Designing a nanobody against a poppy alpha/beta hydrolase

The target is an alpha/beta hydrolase fold-3 domain-containing protein from Papaver somniferum, possibly just one domain of it.

Target sequence: MEDPKTGVSSKDVIVTHETGVPSRIYLPKLTQQQEQLNKRFPLLLYFHGGAFCAQSPASPIYHNYVSSLVAEANVVAVSVGFRLVPEHHLPVAYDDSWGAIEWVLSHSTGHGSESWLNNYVDYNRVFMAGDSSGANISHNMAMRLARTHQEKQVLF

Starting nanobody, numbered sequentially along the chain: QVQLVESGGGLVQAGGSLRLSCAASGILSRFLFMAWYRQDPGKQRALVARISIDGRIYYDDSVKGRFTISRDNAKNTVHLQMNSLKPEDTAVYYCNAFDLEDRKSYWGQGTQVTVSS

Predicted starting complex, target first:
Amino acid sequence: MEDPKTGVSSKDVIVTHETGVPSRIYLPKLTQQQEQLNKRFPLLLYFHGGAFCAQSPASPIYHNYVSSLVAEANVVAVSVGFRLVPEHHLPVAYDDSWGAIEWVLSHSTGHGSESWLNNYVDYNRVFMAGDSSGANISHNMAMRLARTHQEKQVLF
Amino acid sequence: QVQLVESGGGLVQAGGSLRLSCAASGILSRFLFMAWYRQDPGKQRALVARISIDGRIYYDDSVKGRFTISRDNAKNTVHLQMNSLKPEDTAVYYCNAFDLEDRKSYWGQGTQVTVSS
Repeated sequence: MEDPKTGVSSKDVIVTHETGVPSRIYLPKLTQQQEQLNKRFPLLLYFHGGAFCAQSPASPIYHNYVSSLVAEANVVAVSVGFRLVPEHHLPVAYDDSWGAIEWVLSHSTGHGSESWLNNYVDYNRVFMAGDSSGANISHNMAMRLARTHQEKQVLF
Repeated sequence: QVQLVESGGGLVQAGGSLRLSCAASGILSRFLFMAWYRQDPGKQRALVARISIDGRIYYDDSVKGRFTISRDNAKNTVHLQMNSLKPEDTAVYYCNAFDLEDRKSYWGQGTQVTVSS
């Protein structure tokens, strides 16, 4: 649950029961002052590497990396879980990742299922990152978000 | 500037149906997703169903198979067809829409649904 060296807390969540693949949410150590001020942090959505066929948010290399990044950058993070090839051919990983983004953003209401995402995130400061295949996913998600903006309809 | 207006709530007997509707007025943008939430007395609002601009749908497990969400992107409307209603479905139902441009959610004022046994 928490890293004794950094005080970073983490927990696994299932974004949709249909995929069953956990994502991992990270919360930096909160000071008493930050709790009293209802401090909100930037949000990092992280997409792990592994060539679309390996690794997970729970893999020690990714868990340790994201936990350290949260501690150093003072952000809330979601390390996104997605289904892998060959059991689930592309574009399943992209669709799972997009679903996770929508699920996360729905917490901007304050009424999502995850209290850390309801209470500690500033949804005006959302960032995405990844390495290797995760960088490809991050780029794909950014392109999909940009396309959604371009499809805006003006009603008068 | 954005207003969401719900309609279609009311009193219905268990096993009955209602259709909730929500229309956005004064709107100039397409919402990334639109959703229905409900609030039981003394509890926080909870997601009932969400539909994305590209048609992807999520339902809470408690309503799967009984409720159907739909949206008309051109009109910025969302509907919730509620069938096989149970007393446990009694709540205030809120329309919600998320605008990606300003990264804000917008809410309706809510419509009461009461299911009598």

Every structure and every effect on binding described here comes from computation, not experiment.

If arginine in place of Ser52, in CDR2, were the only difference from the starting nanobody, would predicted binding remain the same? No, it would fall sharply. The serine only grazes target Glu102, and with arginine the complex can no longer be modelled reliably. A positive charge might seem a good match for glutamate, but there is probably too little room for so long a side chain. The starting design remains the incumbent, the best so far.

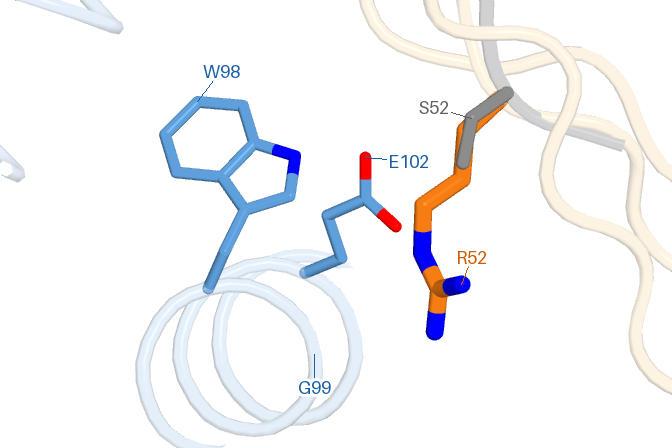
Arginine (orange) in place of Ser52 (gray), laid onto the earlier pose, with target Trp98, Gly99 and Glu102 (blue). In every panel, a dashed line is a polar contact in that particular model; the discussion ignores those that don't recur across predictions.

Is a candidate with tyrosine in place of Phe98 and serine in place of Glu101, both in CDR3, affinity-enhancing, affinity-reducing or affinity-neutral? It is predicted to be neutral. Phe98 rests against target Leu105, whereas the tyrosine only brushes Leu105 and Ser108. The serine trades a salt bridge to target Lys152 for a hydrogen bond, and binder Leu100 loses contact with target His149. The separate effects cannot be read from this pair, and neither substitution is kept.

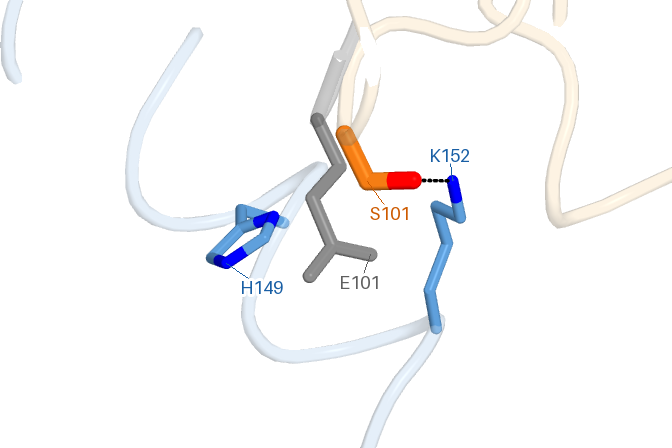
Serine in place of Glu101, with target His149 and Lys152.

Does serine in place of Glu101, on its own, impair binding? No, predicted binding is left intact. The salt bridge to target Lys152 again becomes a hydrogen bond, and the serine also lies against target His149. Either these contacts compensate or the charge pair contributes little, as is common for exposed salt bridges. The incumbent stays.

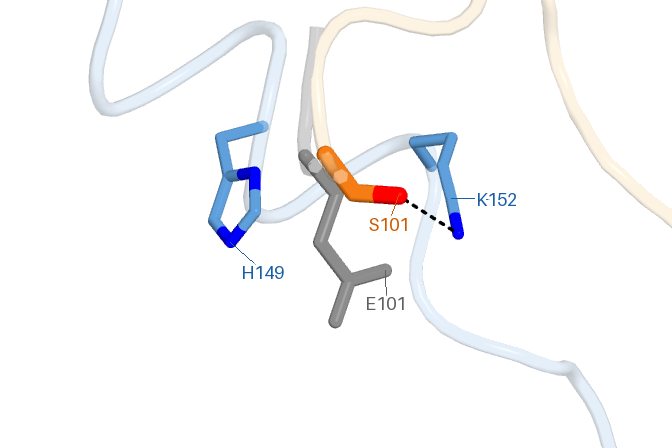
Serine in place of Glu101, with target His149 and Lys152.

With leucine in place of Asp99 in CDR3, would binding stay as it is? No, it is predicted to increase. Neither residue makes lasting contact with the target. Elsewhere, binder Arg103 comes to rest on target Asn124, while binder Glu101 stops leaning on target Lys152. The benefit is presumably indirect, perhaps through the shape of the loop. This candidate becomes the incumbent.

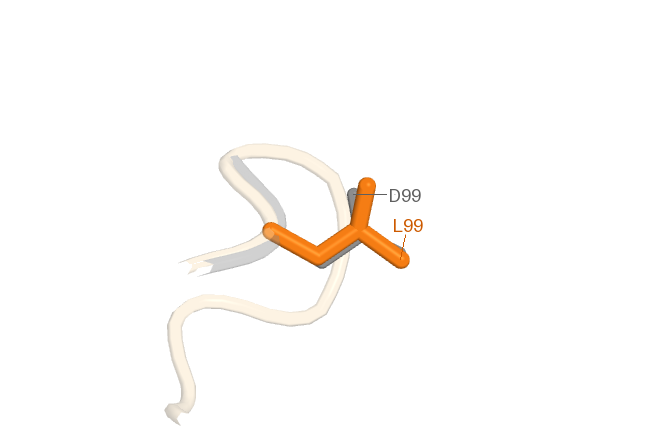
Leucine in place of Asp99, with no target residue close enough to draw.

How should leucine in place of Phe33, in CDR1, be categorised? It is affinity-neutral in the model. The phenyl ring lies on target Leu105 and Ser106, and leucine covers Glu102 and Ser106 of the same helical surface. Binder Phe98 and Ser105 pick up contacts with target Ser108, and binder Arg103 with target Tyr123. A smaller hydrophobic side chain seems adequate here, but with no gain, Phe33 stays.

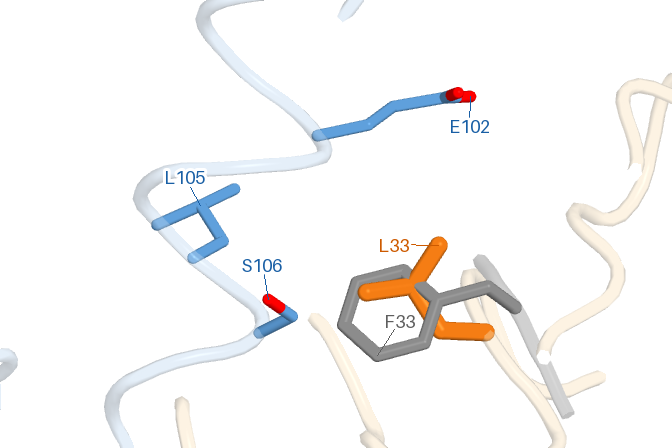
Leucine in place of Phe33, with target Glu102, Leu105 and Ser106.

Does isoleucine in place of Leu28, in CDR1, weaken binding? No, computed binding is essentially unchanged. The leucine has only a glancing contact with target Lys152 and the isoleucine has no steady partner, so there seems little to lose. Binder Arg56 also moves near the like-charged target Arg144. Leu28 is retained.

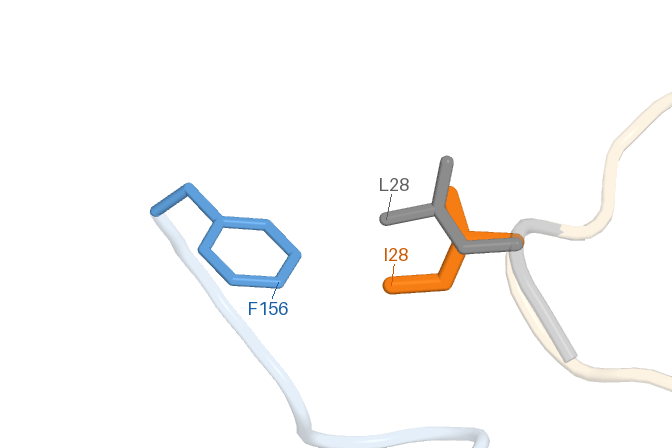
Isoleucine in place of Leu28, with target Phe156.

If tyrosine in place of Ser105, in CDR3, were the only difference from the incumbent, would binding remain the same? No, a large decrease is predicted. The serine sits lightly against target Ser108 and Thr109, and the tyrosine candidate has no dependable bound arrangement. A light contact need not mean spare room, and the ring probably crowds this helix. The candidate is dropped.

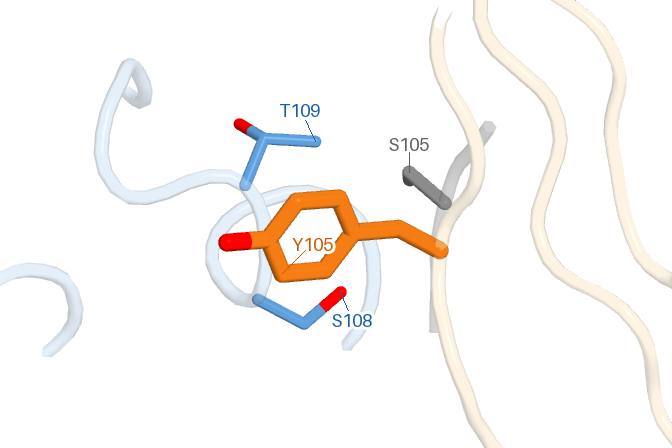
Tyrosine in place of Ser105, with target Ser108 and Thr109.

Which category fits tyrosine in place of Arg30 together with aspartate in place of Phe33, both in CDR1? The pair is predicted to be strongly affinity-reducing. In the incumbent, Arg30 skims target Lys152 and Phe33 covers target Leu105 and Ser106, but the candidate cannot be placed on the target with any certainty. Aspartate would put a negative charge on a partly hydrophobic patch near target Glu102. That is a plausible cause, though neither substitution is tested alone, and both are discarded.

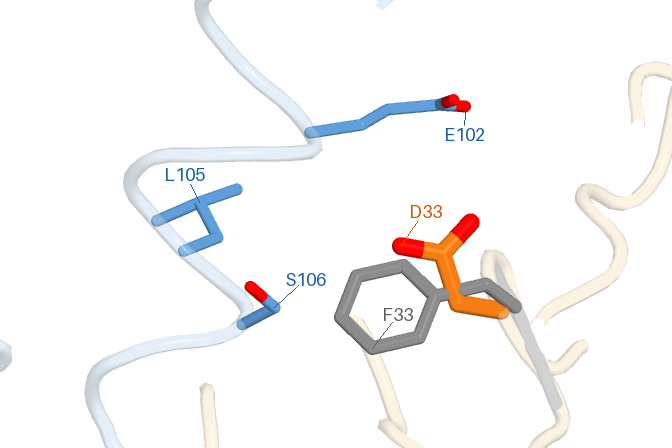
Aspartate in place of Phe33, laid onto the earlier pose, with target Glu102, Leu105 and Ser106.

Does threonine in place of Ile57, in CDR2, impair binding? No, it improves predicted binding. Neither side chain holds a contact with the target. Binder Asp54 is no longer close to the like-charged target Glu102, which may relieve repulsion, but binder Arg56 approaches target Arg144, so the contacts give no clear explanation. Thr57 joins Leu99 in the new incumbent.

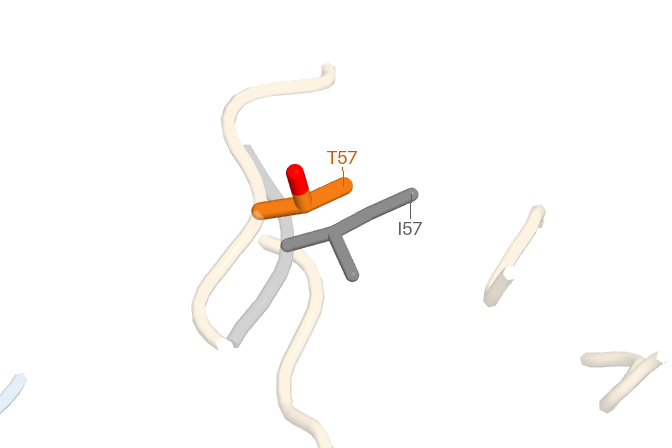
Threonine in place of Ile57, with no target residue close enough to draw.

Would binding hold steady if tyrosine in place of Phe98 were now the only change? No, it is expected to increase. Both rings lie against target Leu105, and the only other difference is that binder Arg30 loses contact with target Leu155. Tyrosine preserves the aromatic face and adds a polar tip, but no new hydrogen bond accounts for the gain. Its earlier pairing with Ser101 was neutral, so the benefit may depend on the surrounding sequence. Tyr98 is carried forward.

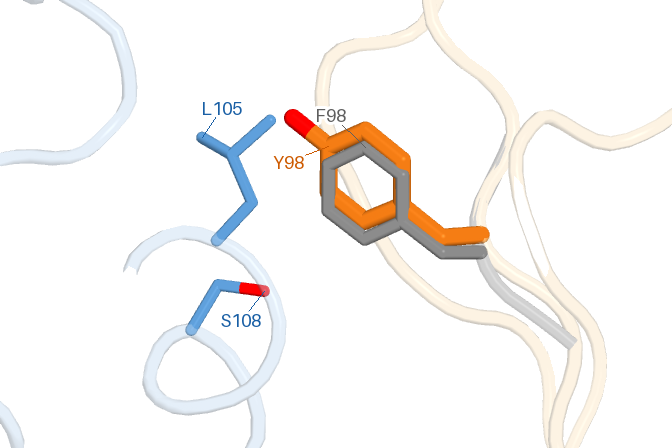
Tyrosine in place of Phe98, with target Leu105 and Ser108.

Do valine in place of Leu32, in CDR1, and serine in place of Glu101 together enhance affinity, reduce it or leave it alone? They reduce predicted affinity. Binder Leu32 spans target Trp98 and Thr148, while the shorter valine reaches only Trp98. Position 101 just brushes target His149 either way. Since the serine was neutral in an earlier design, the lost reach at position 32 is the likelier cause. The incumbent stands.

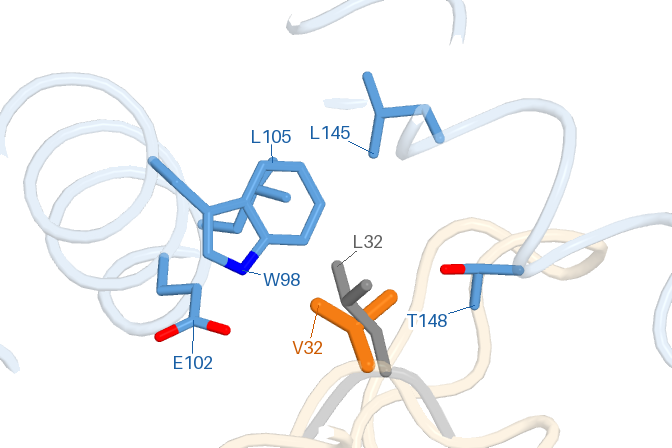
Valine in place of Leu32, with target Trp98, Glu102, Leu105, Leu145 and Thr148.

Does arginine in place of Leu32 impair binding? Yes, predicted binding is severely impaired. Leucine's contacts with target Trp98 and Thr148 give way to a complex too uncertain to interpret. Arginine would bring extra length and a charge into a largely hydrophobic site. Taken with the valine result, this suggests that the site needs a nonpolar side chain of about leucine's size, and Leu32 stays.

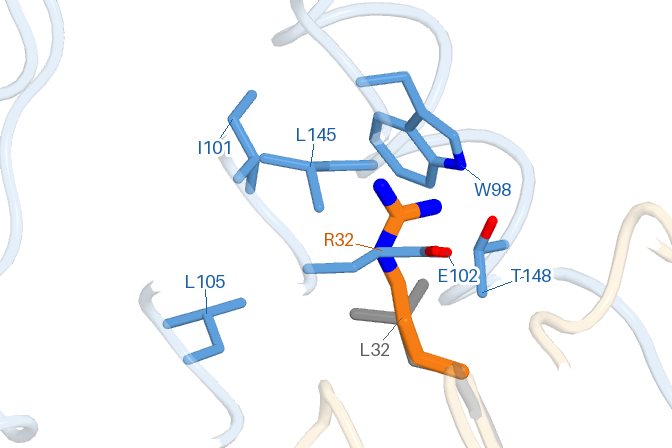
Arginine in place of Leu32, laid onto the earlier pose, with target Trp98, Ile101, Glu102, Leu105, Leu145 and Thr148.

If serine in place of Glu101 were the sole difference from the present incumbent, would binding remain the same? Yes, in the prediction it would. Both residues make only faint contact with target His149, and a new hydrogen bond from binder Asp61 to target His17 brings no evident benefit. This strengthens the case that valine caused the loss in the earlier pair. Glu101 remains.

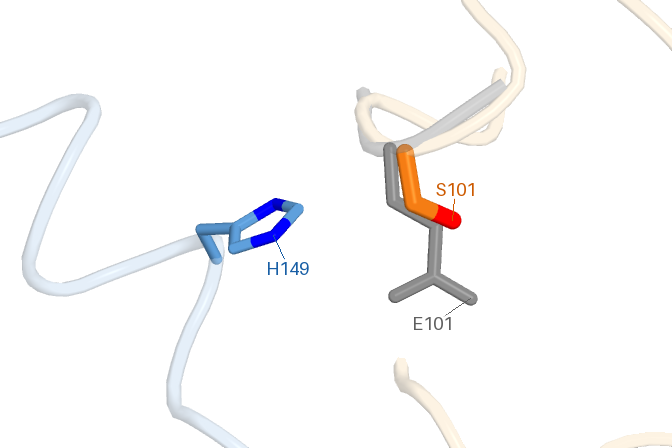
Serine in place of Glu101, with target His149.

How would you classify asparagine in place of Asp54, in CDR2? It is computed to be affinity-neutral. The aspartate grazes target Trp98 and Arg144, and the uncharged asparagine only Trp98. Binder Arg56 exchanges its salt bridge and close fit with target Asp95 for a hydrogen bond to that residue's backbone, and binder Arg30 loses its salt bridge to target Glu151. These charge pairs appear dispensable. The incumbent is unchanged.

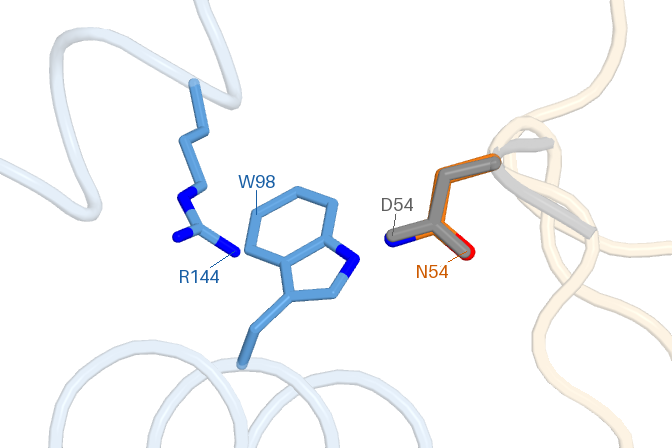
Asparagine in place of Asp54, with target Trp98 and Arg144.

Does valine in place of Leu28 harm binding? No, modelled binding is preserved. Leucine lightly meets target Lys152 and Leu155, while valine sits against Leu155 and forms a backbone-to-backbone hydrogen bond with target Gln153. The extra contacts bring no advantage, which fits a tolerant position at the rim of the interface. Valine is not adopted.

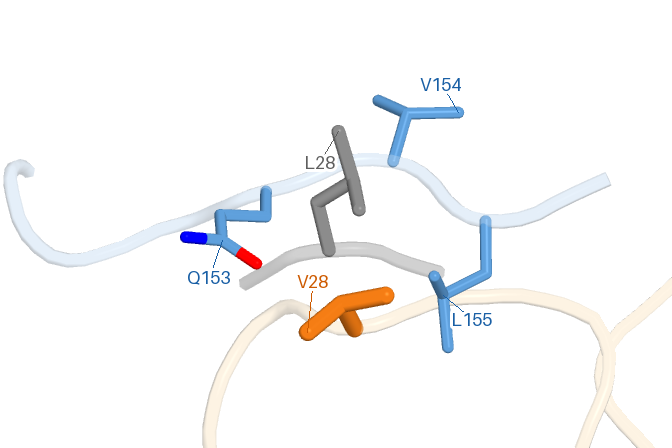
Valine in place of Leu28, with target Gln153, Val154 and Leu155.

With asparagine in place of Asp54 and phenylalanine in place of Leu100, in CDR3, would binding match the incumbent's? No, it is predicted to increase. Leu100 contacts target Leu145 and His149, while the phenyl ring settles on Leu145. Asn54 again only grazes target Trp98. Binder Arg30 loses its salt bridge to target Glu151, and binder Leu32 and Arg56 ease away from target Thr148 and Asp95, respectively. Asparagine alone was neutral in the same incumbent, so the gain probably comes from the broader hydrophobic face of Phe100, although the two may cooperate. Both are kept.

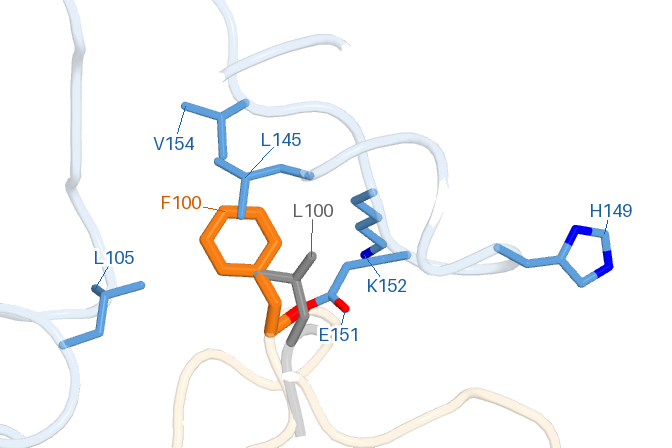
Phenylalanine in place of Leu100, with target Leu105, Leu145, His149, Glu151, Lys152 and Val154.

This candidate is the best overall, carrying Asn54, Thr57, Tyr98, Leu99 and Phe100. Its interface is modelled with confidence, and it is predicted to bind far better than the starting nanobody.

Final sequence: QVQLVESGGGLVQAGGSLRLSCAASGILSRFLFMAWYRQDPGKQRALVARISINGRTYYDDSVKGRFTISRDNAKNTVHLQMNSLKPEDTAVYYCNAYLFEDRKSYWGQGTQVTVSS

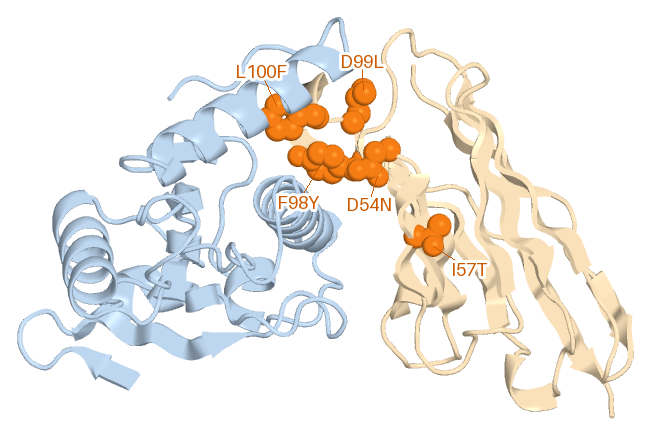
The final complex, with the target pale blue, the binder pale orange and the side chains that differ from the start as orange spheres.

The predictions favor a binder that covers the target's helical surface around Trp98, Glu102, Leu105, Ser106 and Leu145 with hydrophobic side chains. On the binder, that means leucine at 32, phenylalanine or leucine at 33, an aromatic ring at 98, preferably tyrosine in the later designs, and probably phenylalanine at 100. Serine suits the apparently tight positions 52, where it ends up hydrogen-bonded to target Glu102, and 105. Framework residues Tyr37, Arg45 and Trp107 meet target His111 in both the starting and final designs, though their importance is untested.

The predictions also favor leucine at binder position 99 and threonine at 57, neither of which has a steady target contact. Positions 28, 54 and 101 tolerate the alternatives tried, and peripheral salt bridges seem to matter little. They disfavor bulky residues at 52 and 105, arginine and probably valine at 32, and tyrosine at 30 combined with aspartate at 33.